# Editing a minibinder against a Streptomyces cellulose-binding protein

Target, a Streptomyces cellulose-binding protein (possibly one domain): MSADTYRSYTPSERRQRARAVFGGVRQAVADAETKRYEKTIDRIDAAAEERGARELASMRRQLDTSRDAVAAAKTALRTADRSGRDAAKRSLRTAEDSLRRTERAARKLGL

Starting binder: MERVRFIDRELKKAEELDLPEYIRAYQIILAALKYNPSRFGRYKPLIRAFLDRYDDVDDDDDDDRIIRSIRRFLRRFLRYLEERERAA

In silico complex, binder last:
């Protein structure tokens, strides 16, 4: 999946969209008007696209924050004295684990 | 004709968007309404795959109600295609 095609539908939107498509198909078979269903589908798709864009932007910010946290933790480890070294190592490991989780989540969105 | 336009429009969206698989199966129904039924043999594997994948759908879920409705229609349509093949 590419980030360019990512859309975020809610469960309610998926149900409403399916009903609108089904309604449109029934109207088309009956040689009747379908514009109402088209408008509903387009509204839902536009909302899902906008929500997807916000989720992608949020994920990009989380990646940046996580990368910055790892960089900061590496610097802290380099400058730690003997009494603070073990805590700095633990903090770095935590930051790296968080970055890996965020990177995994980003790949699911096509980033 | 406006009716054909609606079907073509929704088929194009199914191609472009990463929609849930039950929506894709429903687009097979839309294609069936557009084309001669005798040419739908190529869609039978997709219909069977959809029916097999959603065989144990839970009755209590609202999404499952929509999936059950689609499955019911696809089963009838699959039987229709098979009967046409035997009669030919």
């Amino acid at each position: 999946m590419s980030a360019d095609t990512y859309r975020s539908y809610t469960p309610s939107e998926r149900r409403q969209r399916a009903r609108a498509v089904f309604g449109g198909v029934r109207q088309a078979v009956a040689d009747a008007e379908t514009k109402r269903y088209e408008k509903t589908i387009d509204r839902i798709d536009a909302a899902a696209e906008e929500r997807g864009a916000r989720e992608l932007a949020s994920m990009r910010r989380q990646l940046d924050t996580s990368r910055d946290a790892v960089a900061a933790a590496k610097t802290a480890l380099r400058t730690a004295d003997r009494s603070g070294r073990d805590a700095a190592k633990r903090s770095l490991r935590t930051a790296e684990d968080s970055l890996r989780r965020t990177e995994r989540a980003a790949r699911k969105l096509g980033l | 004709m406006e009716r054909v336009r609606f079907i073509d429009r929704e088929l194009k969206k199914a191609e472009e968007l990463d929609l849930p698989e039950y929506i894709r199966a429903y687009q097979i129904i839309l294609a069936a309404l557009k084309y001669n039924p005798s040419r739908f043999g190529r869609y039978k594997p997709l219909i069977r795959a959809f029916l097999d994948r959603y065989d144990d759908v839970d009755d209590d879920d609202d999404d499952d109600r929509i999936i059950r409705s689609i499955r019911r229609f696809l089963r009838r349509f699959l039987r229709y295609l098979e009967e046409r093949e035997r009669a030919a």

Every structure and binding outcome here is predicted by computation, not measured.

## The first helix and its neighbours

Problem 1. The starting binder is the first baseline. Its Glu2 lies near target Glu33 and Glu38, Arg3 pairs with target Asp31, and Lys13 with target Asp42 and Asp45. What follows from editing glutamate 2 to glycine, arginine 3 to histidine and lysine 13 to tryptophan?

Solution. Predicted binding is reduced, and no reliable pose emerges. Removing two positive partners of target carboxylates is a likely cause.

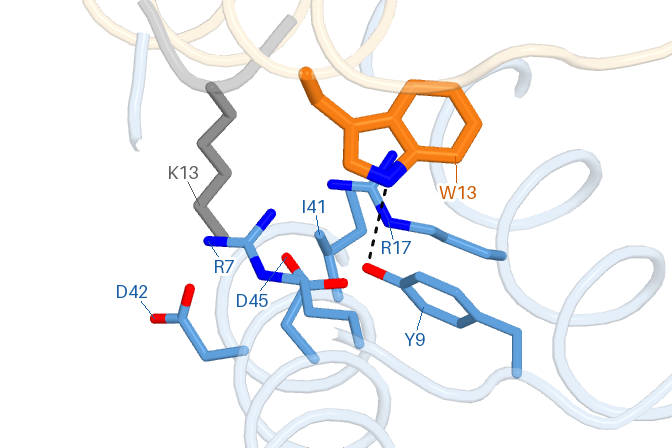
Lysine 13 to tryptophan near target Asp42 and Asp45, with the old side chain gray, the new orange and target residues blue. These views use one predicted model apiece and draw its polar contacts as dashes; a bond that most other predictions lack is treated as absent in the text.

Problem 2. Binder Glu10 forms a salt bridge with target Arg17, while Gln27 has no regular partner. How do glutamate 10 to tyrosine and glutamine 27 to phenylalanine fare?

Solution. The mutant scores below the baseline. Its placement is uncertain, perhaps because neutral tyrosine cannot replace the charge pair.

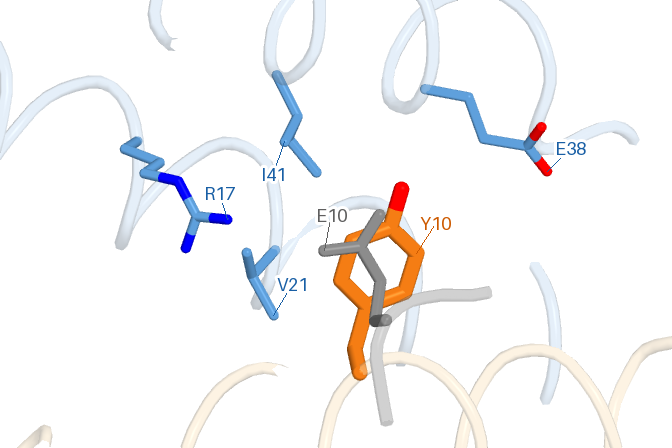
Glutamate 10 to tyrosine, with target Arg17 and Ile41.

Problem 3. Binder Phe6 nestles among target Gly24, Val25, Thr34, Glu38 and Ile41; Leu17 meets target Arg7. What about phenylalanine 6 to methionine with leucine 17 to tyrosine?

Solution. Predicted binding is reduced, with no dependable pose. Flexible methionine may fill that hollow less well than a ring.

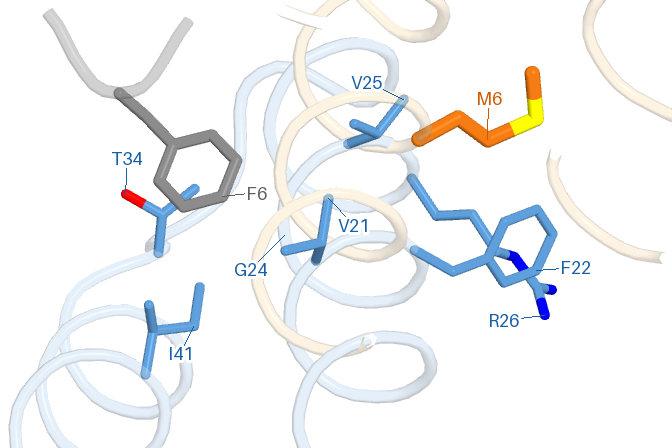
Phenylalanine 6 to methionine, overlaid on the earlier pose, with target Val25 and Ile41.

Problem 4. Binder Glu2 sits near target Glu33 and Glu38; Tyr35 makes no lasting contact. What do glutamate 2 to aspartate and tyrosine 35 to glutamate do?

Solution. Predicted binding is improved, and both edits enter the baseline. Neither new residue holds the target, but the pose shifts: binder Phe6, Ile7 and Leu17 gain target Val21, Val25 and Thr5 respectively, while some other contacts lapse. The shorter aspartate may ease charge repulsion.

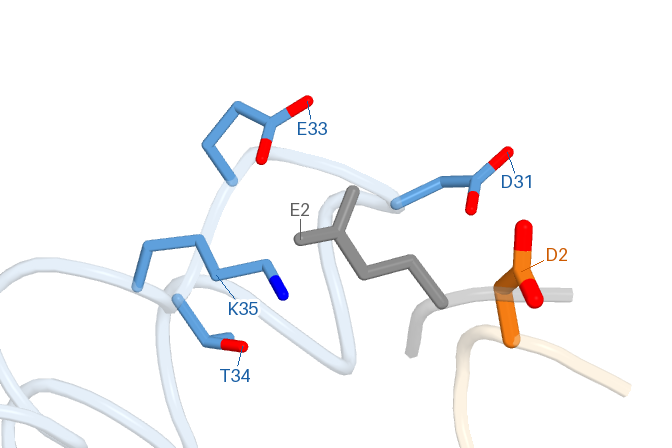
Glutamate 2 to aspartate, with target Asp31 and Glu33.

## Around the target's hydrophobic stripe

Problem 5. Binder Glu21, Ile28 and Leu46 have no consistent target partners. What comes of glutamate 21 to methionine, isoleucine 28 to alanine and leucine 46 to alanine?

Solution. This mutant scores below the baseline. The new residues stay disengaged, binder Ile29 loses target Val25, and binder Arg65 approaches like-charged target Arg14. The alanines may loosen the binder's own packing.

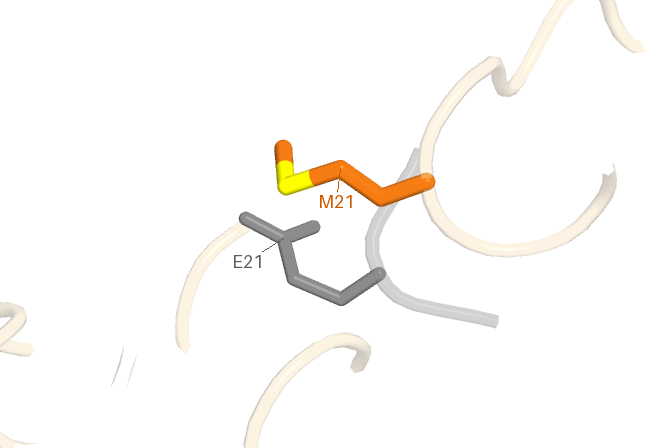
Glutamate 21 to methionine, with no target residue close enough to draw.

Problem 6. Binder Leu17 touches target Thr5 and Arg7, and Arg76 rests against target Phe22. How do leucine 17 to lysine and arginine 76 to leucine fare?

Solution. Predicted binding is greatly reduced, leaving the pose unresolved. Target Arg7 may repel the lysine.

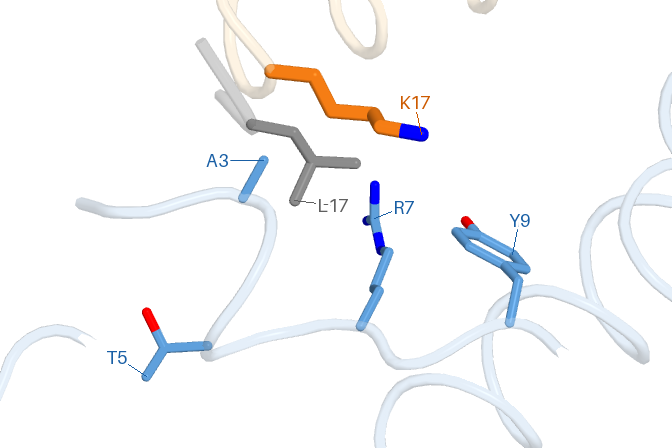
Leucine 17 to lysine, with target Thr5 and Arg7.

Problem 7. Binder Phe6 lies between target Val25 and Ile41; Arg76 and Tyr80 touch target Phe22 and Val29 respectively. What about phenylalanine 6 to glutamine, arginine 76 to isoleucine and tyrosine 80 to phenylalanine?

Solution. The mutant scores far below the baseline and cannot be placed reliably. Polar glutamine probably suits the largely nonpolar hollow poorly.

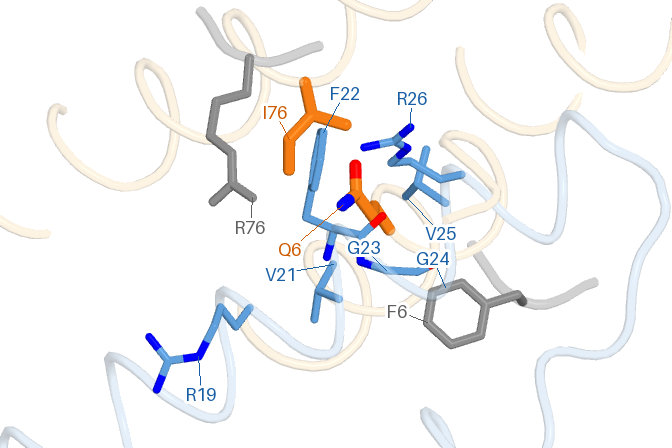
Phenylalanine 6 to glutamine and arginine 76 to isoleucine, overlaid on the earlier pose, with target Phe22 and Val25.

Problem 8. Binder Arg3 touches target Ala28 and Val29, Arg9 pairs with target Asp42, and Arg84 grazes target Val29. What follows from arginine 3 to valine, arginine 9 to tyrosine and arginine 84 to valine?

Solution. Predicted binding is sharply reduced, with no clear pose. Losing a salt bridge and three positive charges may be responsible.

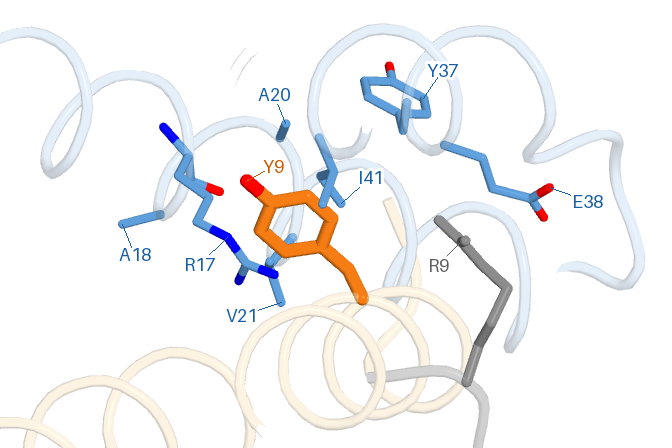
Arginine 9 to tyrosine, overlaid on the earlier pose, with target Glu38 and Ile41.

Problem 9. Binder Arg3 and Arg9 have those same partners, and Ile7 touches target Val25. How do arginine 3 to glutamate, isoleucine 7 to leucine and arginine 9 to tyrosine fare?

Solution. The result falls far below the baseline, its placement uncertain. Both mutants carrying Tyr9 give up its position's bridge to target Asp42, suggesting that pair matters.

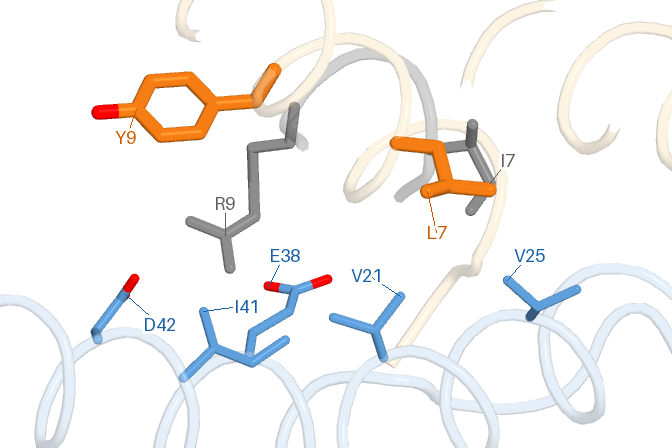
Arginine 9 to tyrosine and isoleucine 7 to leucine, overlaid on the earlier pose, with target Val25 and Asp42.

Problem 10. Binder Phe6 fills its hollow, Leu17 meets target Arg7, and Arg76 meets target Phe22. What about phenylalanine 6 to valine, leucine 17 to glutamine and arginine 76 to serine?

Solution. Predicted binding is greatly reduced, without a trustworthy pose. Methionine, glutamine and valine all lack the broad ring of Phe6, a plausible shared weakness.

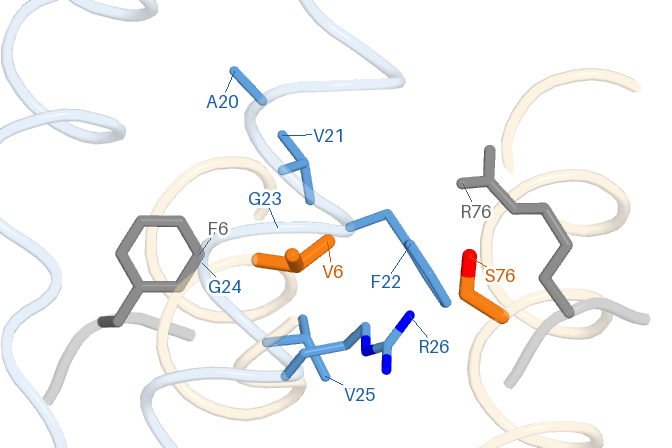
Phenylalanine 6 to valine and arginine 76 to serine, overlaid on the earlier pose, with target Phe22 and Val25.

Problem 11. Binder Arg3 and Leu33 touch target Val29; Glu10 pairs with target Arg17. What do arginine 3 to tyrosine, glutamate 10 to glycine and leucine 33 to histidine do?

Solution. The mutant scores far below the baseline, and its contacts are unresolved. Glycine removes the charge and may destabilize the helix.

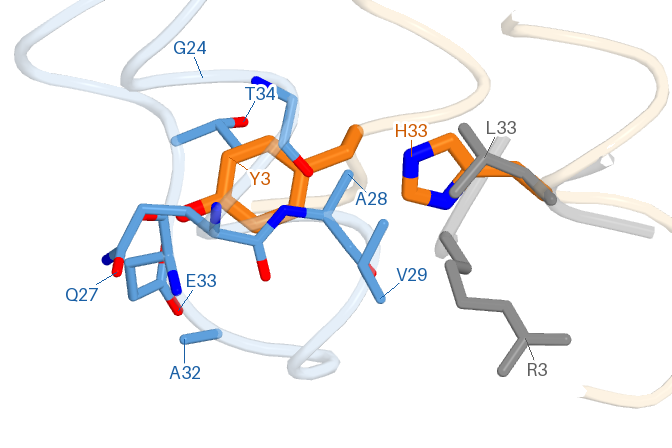
Arginine 3 to tyrosine and leucine 33 to histidine, overlaid on the earlier pose, with target Ala28 and Val29.

Problem 12. Binder Arg3 lies against target Ala28 and Val29, and Arg76 against target Phe22. What comes of arginine 3 to tyrosine with arginine 76 to tyrosine?

Solution. Predicted binding is much reduced, and no convincing pose appears. Neither arginine has a salt bridge to lose, so the contacts offer little explanation.

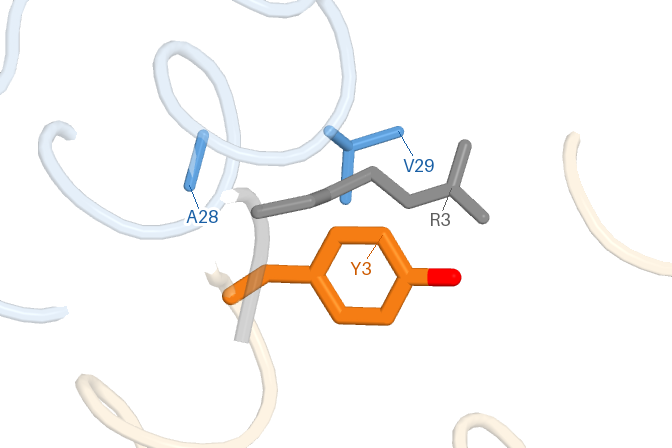
Arginine 3 to tyrosine, with target Ala28 and Val29.

Problem 13. Binder Glu10 pairs with target Arg17; Leu33 and Tyr80 touch target Val29. How do glutamate 10 to glycine, leucine 33 to isoleucine and tyrosine 80 to asparagine fare?

Solution. This mutant scores far below the baseline, with no settled placement. Every replacement of Glu10 accompanies a loss, consistent with a useful salt bridge.

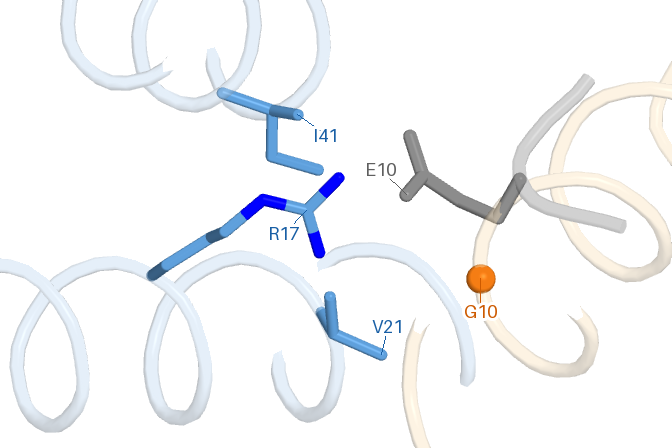
Glutamate 10 to glycine, with target Arg17 and Val21.

## The second helix and its surroundings

Problem 14. Binder Phe73 covers target Val21, Phe22 and Val25; Glu21 and Gln27 lack regular partners. What about glutamate 21 to methionine, glutamine 27 to arginine and phenylalanine 73 to isoleucine?

Solution. Predicted binding is improved, and all three edits carry forward. Of these, only Ile73 steadily touches the target, at Ala18 and Val21. Its smaller side chain may fit better, though the charge changes could also contribute.

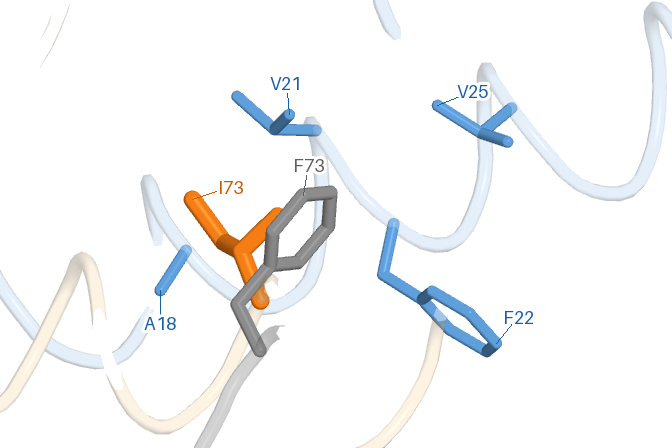
Phenylalanine 73 to isoleucine, with target Ala18, Val21 and Phe22.

Problem 15. Binder Ile28 makes no lasting contact, and Ile66 brushes target Arg14. What follows from isoleucine 28 to alanine with isoleucine 66 to glutamine?

Solution. The mutant scores below the baseline. Binder Ala28 gains target Phe22 and Val25, while Gln66 is disengaged. Losing hydrophobic Ile66 may outweigh the new packing.

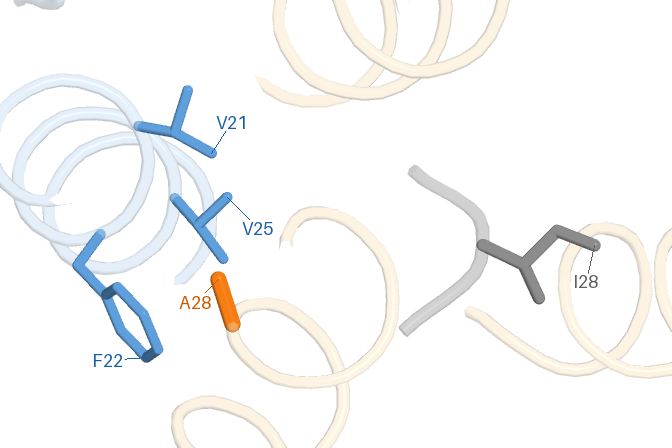
Isoleucine 28 to alanine, with target Phe22 and Val25 and the old binder overlaid on the new pose.

Problem 16. Binder Tyr22 grazes target Arg14; Arg24 and Ile28 lack consistent partners. What do tyrosine 22 to valine, arginine 24 to valine and isoleucine 28 to alanine do?

Solution. The mutant scores above the baseline and replaces it. In a shifted pose, binder Val24 meets target Ala18, Val21 and Phe22, and binder Ala28 meets target Val21, Phe22 and Val25. Binder Asp18 gains a salt bridge to target Arg14, while binder Val22 has no steady partner. Small nonpolar side chains probably let the helices approach closely.

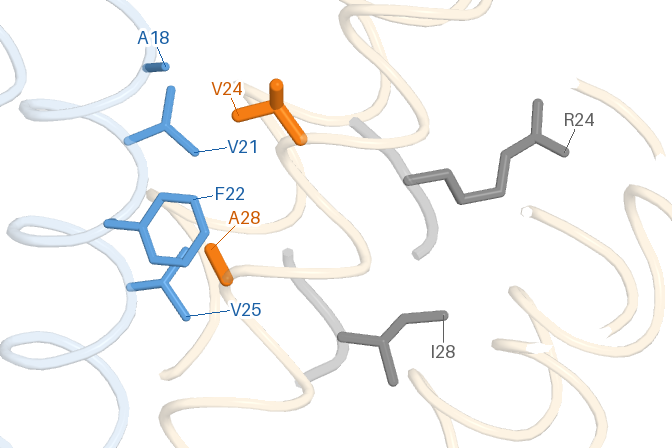
Arginine 24 to valine and isoleucine 28 to alanine, with target Val21 and Phe22 and the old binder overlaid on the new pose.

Problem 17. Binder Asp18 and Arg42 pair with target Arg14 and Asp31 respectively; Ala31 brushes target Phe22. How do aspartate 18 to glutamine, alanine 31 to aspartate and arginine 42 to glutamate fare?

Solution. Predicted binding is greatly reduced. The pose moves, Gln18 only grazes target Met1, and the other two disengage. Losing both salt bridges is a likely cause.

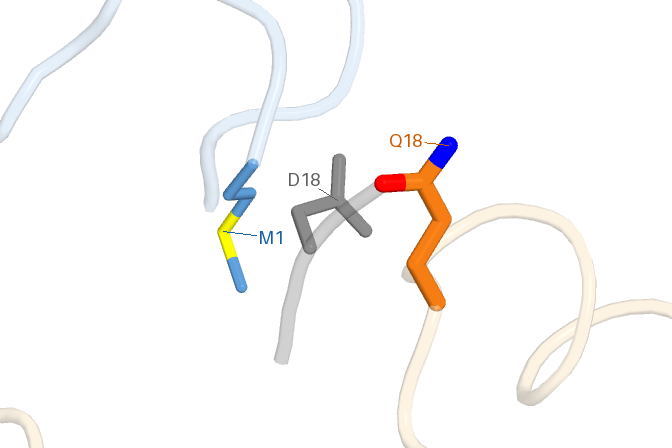
Aspartate 18 to glutamine, with target Met1 and the old binder overlaid on the new pose.

Problem 18. Binder Ile7 touches target Val25 and Ala28, Asn36 skims target Val29 and Ala30, and Phe40 has no regular partner. What about isoleucine 7 to serine, asparagine 36 to valine and phenylalanine 40 to leucine?

Solution. The mutant scores far below the baseline, without a reliable pose. Small, polar serine probably forfeits hydrophobic packing.

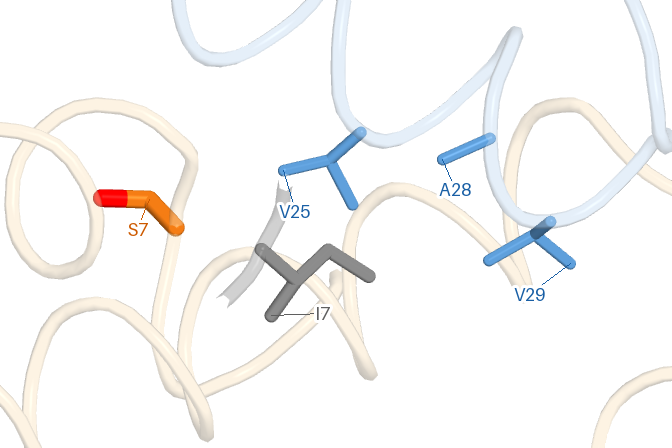
Isoleucine 7 to serine, overlaid on the earlier pose, with target Val25 and Ala28.

Problem 19. Binder Ala28 sits against target Val21, Phe22 and Val25; Phe40 makes no lasting contact. What comes of alanine 28 to tyrosine with phenylalanine 40 to tryptophan?

Solution. Predicted binding is sharply reduced. Neither new ring engages the target, and the shifted pose breaks the bridge from binder Asp18 to target Arg14. Tyrosine is probably too bulky here.

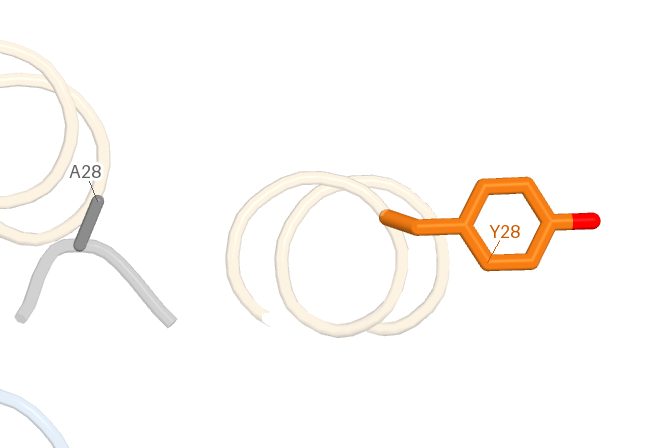
Alanine 28 to tyrosine, with the old binder overlaid on the new pose and no target residue close enough to draw.

## The whole interface

The best design is mutant 16, which includes the edits of mutants 4 and 14 and scores far above the start.

Final binder: MDRVRFIDRELKKAEELDLPMVIVAYRAILAALKENPSRFGRYKPLIRAFLDRYDDVDDDDDDDRIIRSIRRILRRFLRYLEERERAA

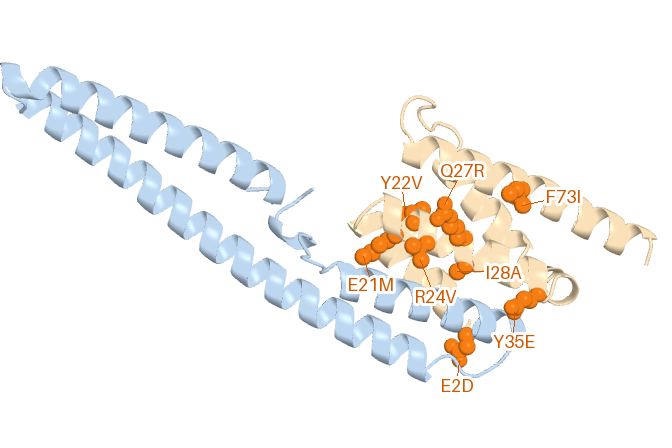
The final complex, with the target pale blue, the binder pale orange and side chains that differ from the start as orange spheres.

The predictions favor a nonpolar centre along target Val21, Phe22 and Val25. On the binder, this means an aromatic ring at position 6, a hydrophobic side chain at 7, and small nonpolar ones at 24 and 28. Binder Ile29, Ala32 and Tyr43 extend the patch toward target Val29, while binder Leu17 and Met21 cover target Tyr9.

Around that centre, they favor complementary charges. Binder Arg9 and Lys13 face the acidic patch at target Asp42 and Asp45, and binder Arg39 and Arg42 face target Asp31. Binder Glu10, Asp18 and Glu35 pair with target Arg17, Arg14 and Arg26 respectively.

Every mutant combines edits, so these individual preferences are inferences. Together, the predictions argue against bulk at binder position 28, polar replacements at 6, 7 and 17, and removing or reversing the paired charges.